Target, pyridoxamine 5'-phosphate oxidase from Frankiaceae: MSTSTSDAVSADLSLTRNYVRDGKVMQIATLAESGEPVVCNLWYASSFEPDRLLFISRPDRVHCRNIRTDKRVAGAVLTIELDGLGQEVQGVSFAGTARQVPEASAGDLLPIYHQRWPQGSALANVELMRADPDAHRLYEVRVHRWILFDEVNHPDDPRRVIELTPTR

Starting design, a 73-residue minibinder: MDFSGMSVEEFAEFAREAAEAVEPLDADPDRVALWFFSQVLERDDLSDEEKERLLRAVYRAYRPLIEKRLRAQ

Predicted starting complex, target first:
């Protein structure tokens, strides 16, 4: 009877990952020291198992400073154009933790970002990072929860929560 | 990114496309340009004429960005 619950979670996760793979820019919220949420827009690359979102930024930017003091982040990836009120919506939100990827391991993850955004190889690479402490660094969001909102594929129950098991 | 198989025209287009990302991503255009210059010079498979064409293409793409950043300082 209930093997469908595991199948439904797997299907929801697969659909979510497809939307995330196709997305380009995320809105991400970070927490200032005051507790105030701060939102910015970031071009991202994704990979899965484990589920992560990658971006490049200069370390002195507000969202990067916030991440250093409080790693908790949340955000959204919008994958459709909206034409008018009442249009069926498809989107993904997430919660996770963010960090600056250590320089020693950046070489393992940078190719994921560069494959998605080839021009990024000129903007953030190991040579630039070694030459300039203020140059772009690689950041990783490790996602622990997706929320799929999908009125097209799930018109009767569009909000689907997917908790990801932490890898230890 | 591996540039070793890029034609002169492909490399020049890549450098121009990267220049378009400099301001949106708040990158340093003189650092990016210097990185491209080094990539061109490391191409031992290219003739001197081909290298000159690429160096000129990088210069054209990045000079306006560098000048704009200097005026803003």
């Amino acid at each position: 009877m209930s093997t469908s619950t595991s199948d439904a979670v797997s299907a929801d996760l697969s659909l979510t990952r497809n939307y995330v793979r196709d997305g380009k820019v995320m809105q991400i919220a970070t927490l200032a020291e005051s507790g105030e949420p701060v939102v910015c827009n970031l071009w991202y690359a994704s990979s899965f198992e484990p589920d992560r979102l990658l971006f490049i930024s200069r370390p002195d930017r507000v969202h990067c400073r916030n991440i250093r003091t409080d790693k908790r982040v949340a955000g959204a990836v919008l994958t459709i154009e909206l034409d008018g009120l009442g249009q069926e919506v498809q989107g993904v939100s997430f919660a996770g933790t963010a960090r600056q990827v250590p320089e020693a391991s950046a070489g393992d993850l940078l190719p994921i970002y560069h494959q998605r955004w080839p021009q990024g190889s000129a903007l953030a690479n190991v040579e630039l990072m070694r030459a300039d402490p203020d140059a772009h660094r690689l950041y990783e969001v490790r996602v622990h929860r997706w929320i799929l909102f999908d009125e097209v594929n799930h018109p009767d129950d569009p909000r689907r929560v997917i908790e990801l098991t932490p890898t230890r | 990114m591996d540039f070793s198989g890029m034609s002169v025209e492909e490399f020049a287009e890549f450098a121009r496309e990267a220049a378009e990302a400099v301001e949106p991503l708040d990158a340093d255009p003189d650092r990016v340009a210097l990185w491209f210059f080094s990539q061109v010079l490391e191409r031992d498979d290219l003739s001197d004429e081909e290298k000159e064409r690429l160096l000129r293409a990088v210069y054209r793409a990045y000079r306006p960005l560098i000048e704009k950043r200097l005026r803003a300082q």

The site centred on a largely helical stretch of the target, where nonpolar Pro118, Ala122, Leu123 and Leu128 lay among polar Gln119, Ser121 and Asn125. It also included acidic Glu127 and Asp132, the strand residues Trp43 and Ile56, and the loop residues Arg58, Arg61 and His136. The binder faced it mainly with its first two helices and the loop between them.

All structures and effects were computed, not determined by experiment. Each trial made replacements in the best design so far, called the incumbent.

In trial 1, with arginine in place of Asp28, the binder was predicted to bind better. This loop position had held a negative charge close to the target's Asp132, and arginine turned that likely repulsion into a salt bridge. The binder's Gln39 also gained a hydrogen bond to the target's Glu127. Arg28 was carried forward.

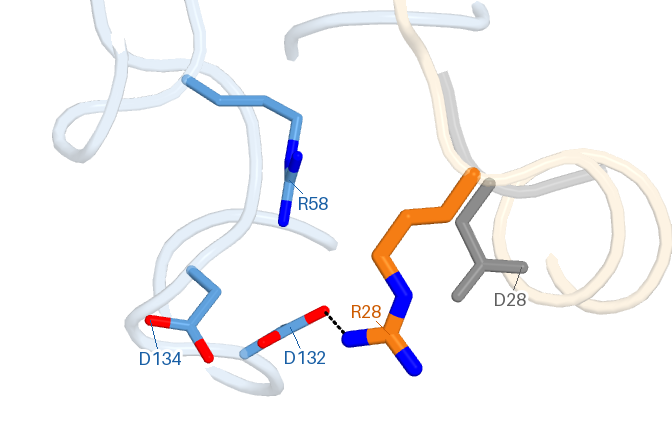
Arginine (orange) in place of Asp28 (gray), with the target's Arg58, Asp132 and Asp134 in blue. Only one of the repeated predictions is pictured each time, with dashes for its possible hydrogen bonds; a bond that most other predictions lack is treated as absent in the text.

Trial 2 evaluated histidine in place of Phe14, and modelled binding was weaker than the incumbent's. On helix 1, phenylalanine had rested against the target's Pro118 and Gln119, a contact that a smaller, more polar ring may suit less well. The variant could not be placed reliably, so its contacts were unknown. Phe14 stayed.

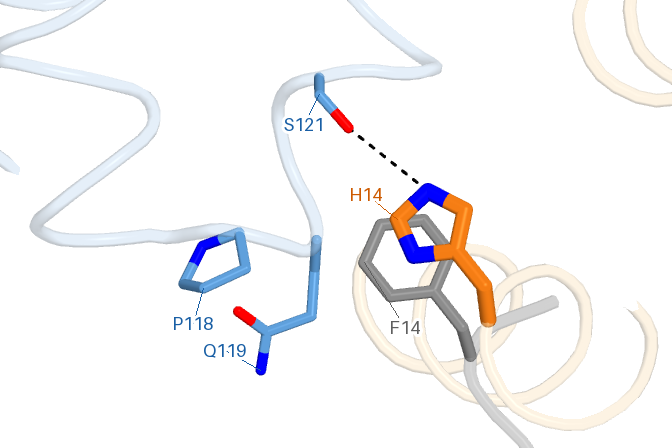
Histidine in place of Phe14, with the target's Pro118, Gln119 and Ser121.

In trial 3, with glutamate in place of Leu25, predicted affinity came out far behind. This helix 1 leucine had nestled against the target's Ile56 and Leu123 while its backbone hydrogen-bonded to His136. No dependable pose emerged for the variant, but burying a carboxylate among those hydrocarbon side chains would probably be costly. Leu25 was kept.

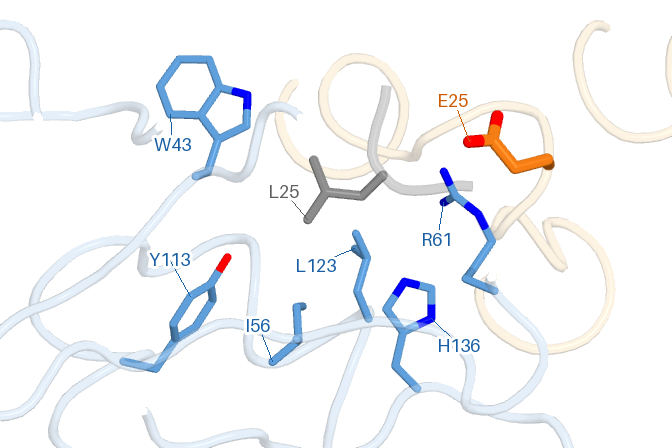
Glutamate in place of Leu25, overlaid on the earlier pose, with target residues including Ile56, Leu123 and His136.

Trial 4 introduced phenylalanine in place of Trp35, and the computed verdict was essentially no change. On helix 2, either ring lay against the target's Ala122, Asn125, Glu127 and Leu128. Only tryptophan could donate a hydrogen bond to Glu127, which suggested that the packing mattered more than that bond. The incumbent retained Trp35.

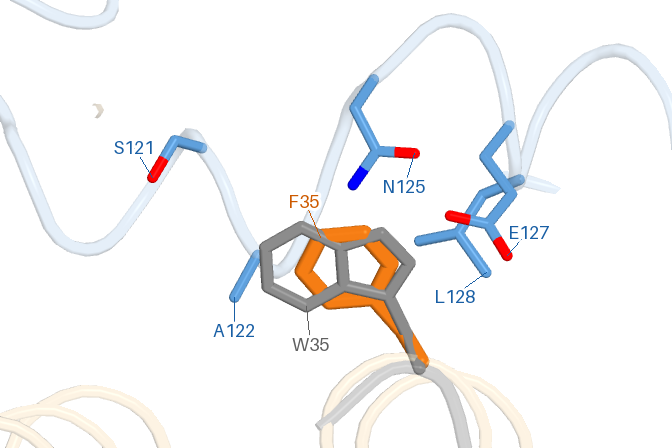
Phenylalanine in place of Trp35, with the target's Ala122, Asn125, Glu127 and Leu128.

The trial 5 variant, with methionine in place of both Pro24 and Arg31, was predicted to engage the target more strongly. On helix 1, Met24 reached the target's Trp43, whereas proline had made no lasting contact. On helix 2, position 31 exchanged a salt bridge with the target's Asp132 for packing against Leu128. The binder's Ala21 and Val22 also met the target's Leu123, while its Trp35 and Gln39 lost their hydrogen bonds to Glu127. Added nonpolar contact plausibly outweighed the polar losses, though neither replacement was tested alone. Both were adopted.

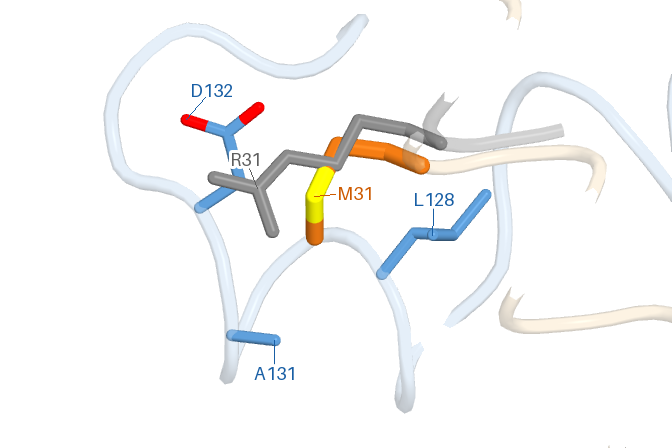
Methionine in place of Arg31, with the target's Leu128, Ala131 and Asp132.

In trial 6, with tyrosine in place of Phe3, phenylalanine in place of Trp35 and glutamate in place of Tyr59, the binder was expected to bind about as well as the incumbent. Tyr3, in the opening loop, gained a hydrogen bond to the target's Ser121, and nearby Met1 touched the target's Pro118. Phe35 covered much the same surface as tryptophan, and position 59 on helix 3 had no steady target contact either way. The new contacts brought no clear net gain, and the incumbent stood.

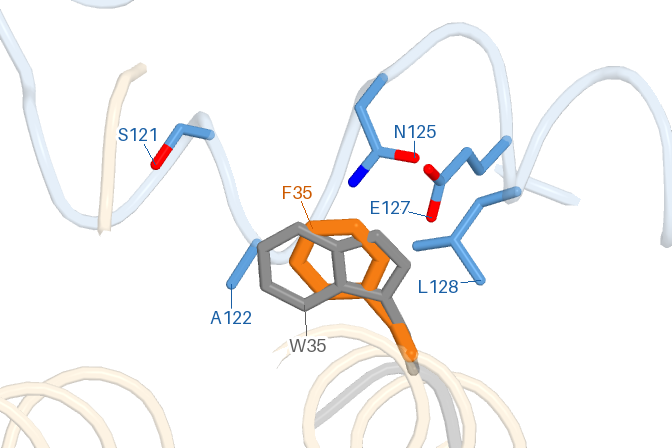
Phenylalanine in place of Trp35, with the target's Ser121, Ala122, Asn125, Glu127 and Leu128.

Trial 7 evaluated alanine in place of Val22 and lysine in place of Glu42, and modelled binding was stronger. Ala22 on helix 1 kept contact with the target's Leu123 despite its smaller size. Lys42 on helix 2 formed a salt bridge with the target's Glu127, where glutamate had lacked a steady partner. The binder's Ala27 left Leu123, and its Arg69 no longer lay near the like-charged target Arg58. Better charge matching was a plausible explanation, but the two replacements were not separated. Both were carried forward.

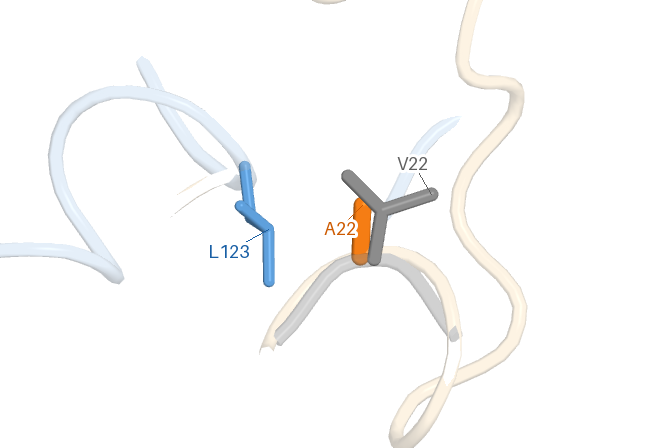
Alanine in place of Val22, with the target's Leu123.

In trial 8, with tyrosine in place of Phe3 and histidine in place of Phe14, predicted affinity fell behind the incumbent's. Tyr3 again hydrogen-bonded to the target's Ser121. His14 touched the target's Pro118 but lost Gln119, and the binder's Glu17 also lost its packing and hydrogen bond there. Together with trial 2, this pointed to histidine as the likely liability. Neither replacement was kept.

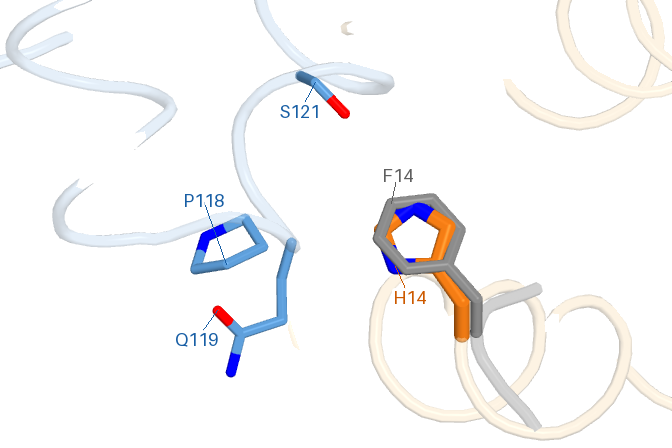
Histidine in place of Phe14, with the target's Pro118, Gln119 and Ser121.

Trial 9 introduced tyrosine in place of Phe3, phenylalanine in place of Trp35 and leucine in place of Phe36, and the computed verdict was improvement. Tyr3 bonded to the target's Ser121. Phe35 kept most of tryptophan's packing but gave up contact with Ser121 and a hydrogen bond to the target's Asn125. Leu36 on helix 2 sat against the target's Ala122, as its predecessor had. Elsewhere in the binder, Phe14 reached Ala122, Ala27 regained Leu123, and Glu17 lost its hydrogen bond to Gln119. The smaller leucine may have let the helices settle closer, but it was never isolated, and the incumbent had changed since trial 6. All three were adopted.

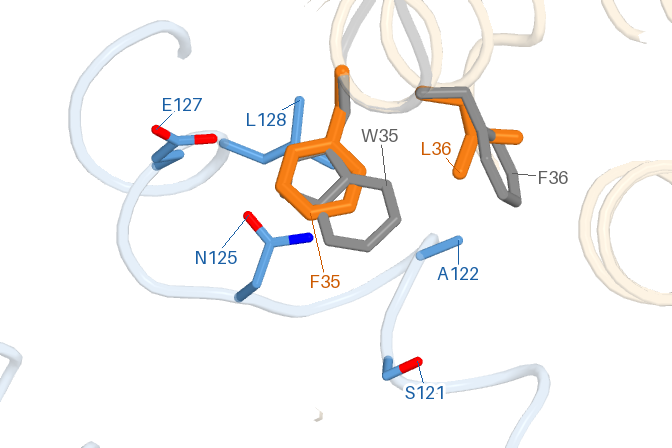
Phenylalanine in place of Trp35 and leucine in place of Phe36, with target residues including Ala122, Asn125 and Leu128.

The trial 10 variant, with leucine in place of Val32, was predicted to engage the target far less strongly. This helix 2 position moved from the target's Ala122 to Leu123 and Leu128. The binder's Ala22 and Ala27 both lost Leu123 and its Met1 lost Pro118, although its Asp26 gained a backbone hydrogen bond to the target's Arg58. The longer side chain apparently disturbed a close fit, so Val32 stayed.

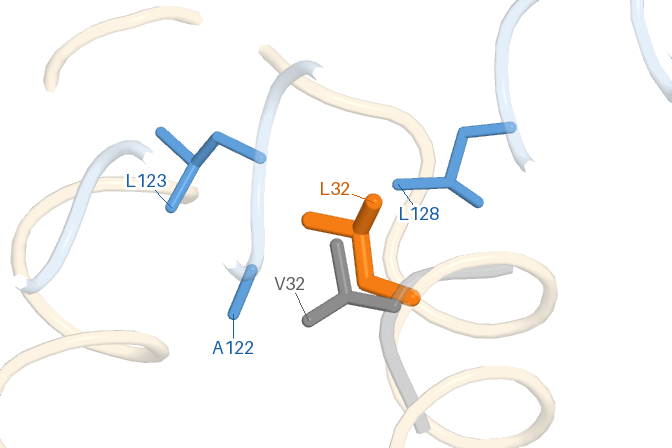
Leucine in place of Val32, with the target's Ala122, Leu123 and Leu128.

In trial 11, with histidine in place of Tyr3 and tryptophan in place of Leu36, the binder was expected to bind far worse. His3 lost the hydrogen bond to the target's Ser121. Trp36 still touched the target's Ala122, but the binder's Met1, Phe14 and Ala21 lost Pro118, Ala122 and Leu123 respectively, and its Arg69 again approached Arg58. New contacts with the target's Gln119 did not compensate. Both the bulky ring and the missing bond could have contributed, and the pair was rejected.

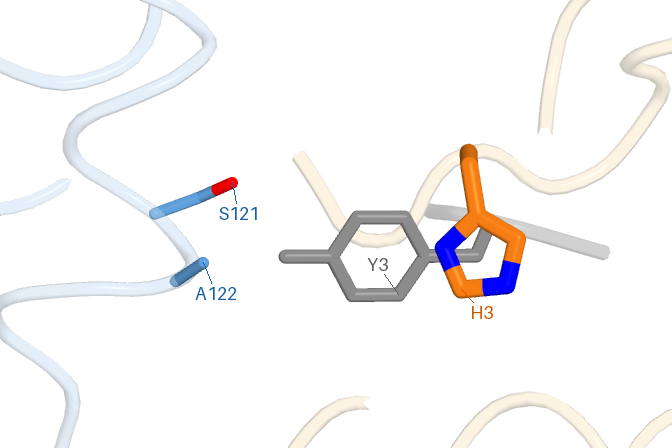
Histidine in place of Tyr3, with the target's Ser121 and Ala122.

Trial 12 evaluated asparagine in place of Phe35, aspartate in place of Glu52 and methionine in place of Leu55, and modelled binding was far weaker. Asn35 hydrogen-bonded to the target's Asn125 and still touched Leu128, but no longer covered Ala122 or Glu127. The binder's Phe14 also lost Pro118. Positions 52 and 55 on helix 3 had no steady target contact before or after, making the lost ring the likeliest cause, though an unproven one. The incumbent stood.

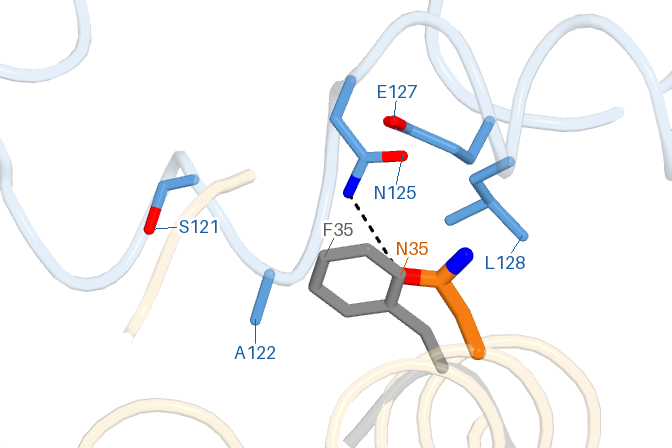
Asparagine in place of Phe35, with the target's Ala122, Asn125, Glu127 and Leu128.

In trial 13, with tryptophan in place of both Leu25 and Phe35 and serine in place of Lys42, predicted affinity came out far behind. Trp25 spread across the target's Trp43, Ile56, Leu123 and His136, but lost the backbone hydrogen bond to His136. Ser42 gave up the salt bridge to the target's Glu127. Trp35 regained contacts it had made in an earlier incumbent, so crowding at position 25 and the lost charge were the stronger suspects. None was kept.

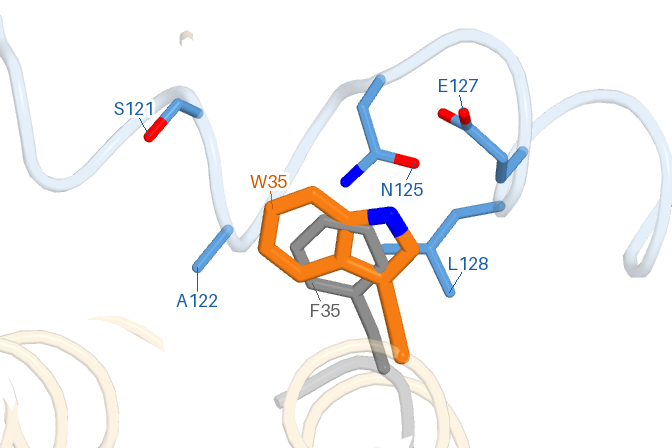
Tryptophan in place of Phe35, with the target's Ser121, Ala122, Asn125, Glu127 and Leu128.

Trial 14 introduced tryptophan in place of Ala27 and tyrosine in place of Lys42, and the computed verdict was severe impairment. The loop alanine had tucked against the target's Leu123, where tryptophan may have lacked room, and neutral tyrosine could not preserve the salt bridge with Glu127. Without a trustworthy pose, neither explanation could be checked. Both replacements were discarded.

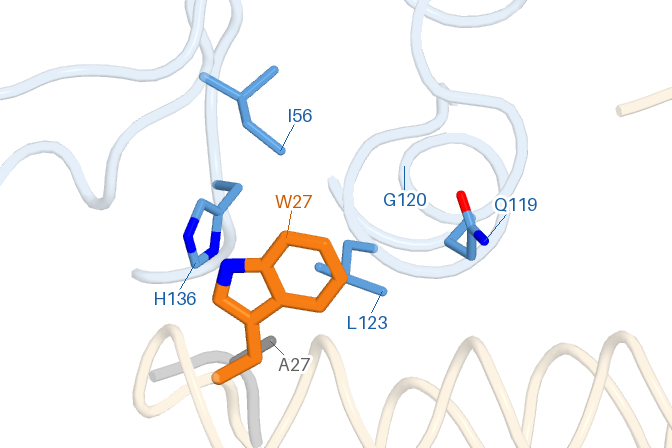
Tryptophan in place of Ala27, overlaid on the earlier pose, with target residues including Ile56, Leu123 and His136.

The trial 15 variant, with serine in place of Glu17, valine in place of Ala22 and histidine in place of Met31, was predicted to engage the target less strongly. On helix 1, Ser17 added a hydrogen bond to the target's Gln119, which the binder's Ala18 now touched too, and Val22 stayed against Leu123. His31 left the target's Leu128 to hydrogen-bond with Asp132. As in trial 5, the design with nonpolar packing at position 31 fared better, though other replacements again clouded the attribution. The incumbent was retained.

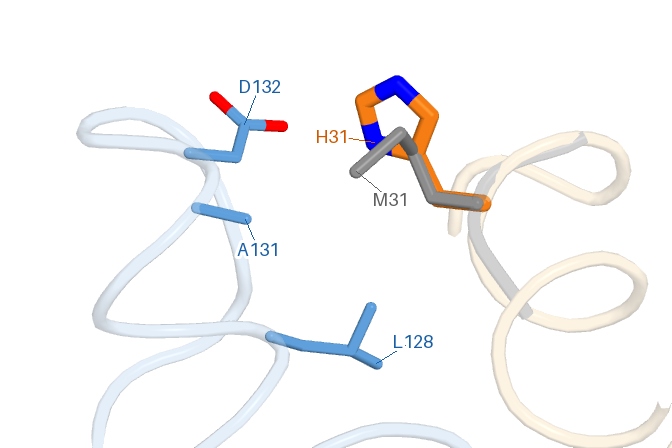
Histidine in place of Met31, with the target's Leu128, Ala131 and Asp132.

The best design overall came from trial 9 and was predicted to bind far better than the start, with a confidently modelled interface. It carried Tyr3, Ala22, Met24, Arg28, Met31, Phe35, Leu36 and Lys42, although Met24 no longer showed steady contact with the target's Trp43.

Final design: MDYSGMSVEEFAEFAREAAEAAEMLDARPDMVALFLFSQVLKRDDLSDEEKERLLRAVYRAYRPLIEKRLRAQ

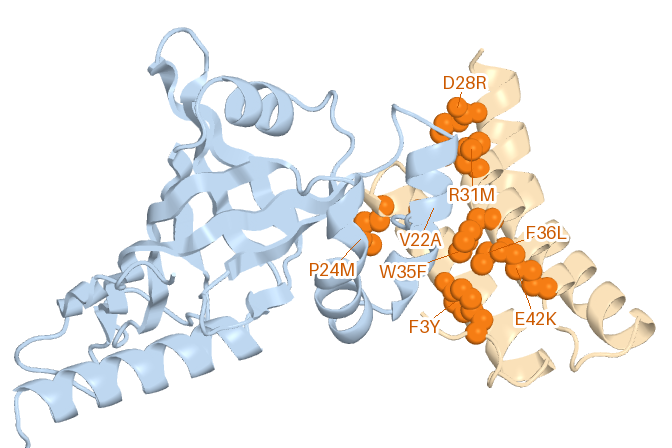
The final complex, with the target pale blue, the binder pale orange and the side chains that differ from the start as orange spheres.

The predictions favored a closely fitted nonpolar core. It had phenylalanine at binder position 14 against the target's Pro118 and Gln119, leucine at 25 against Ile56 and Leu123, and an aromatic ring at 35 over Ala122, Asn125, Glu127 and Leu128. Valine at 32 suited the target's Ala122. Alanines at 22 and 27, methionine at 31 and leucine at 36 completed this surface, though their support came only from combined replacements.

Around the core, the predictions favored complementary charges, most clearly Arg28 opposite the target's Asp132 and probably Lys42 opposite Glu127. The binder's Asp26 also paired with Arg61 and its Tyr3 bonded to Ser121, but their separate worth was not established. The changes to avoid were acid at 25 or 28, histidine at 14 and extra length at 32, and, less certainly, tryptophan at 25, 27 or 36 or a small polar residue at 35. New hydrogen bonds repeatedly failed to rescue designs that had lost core packing.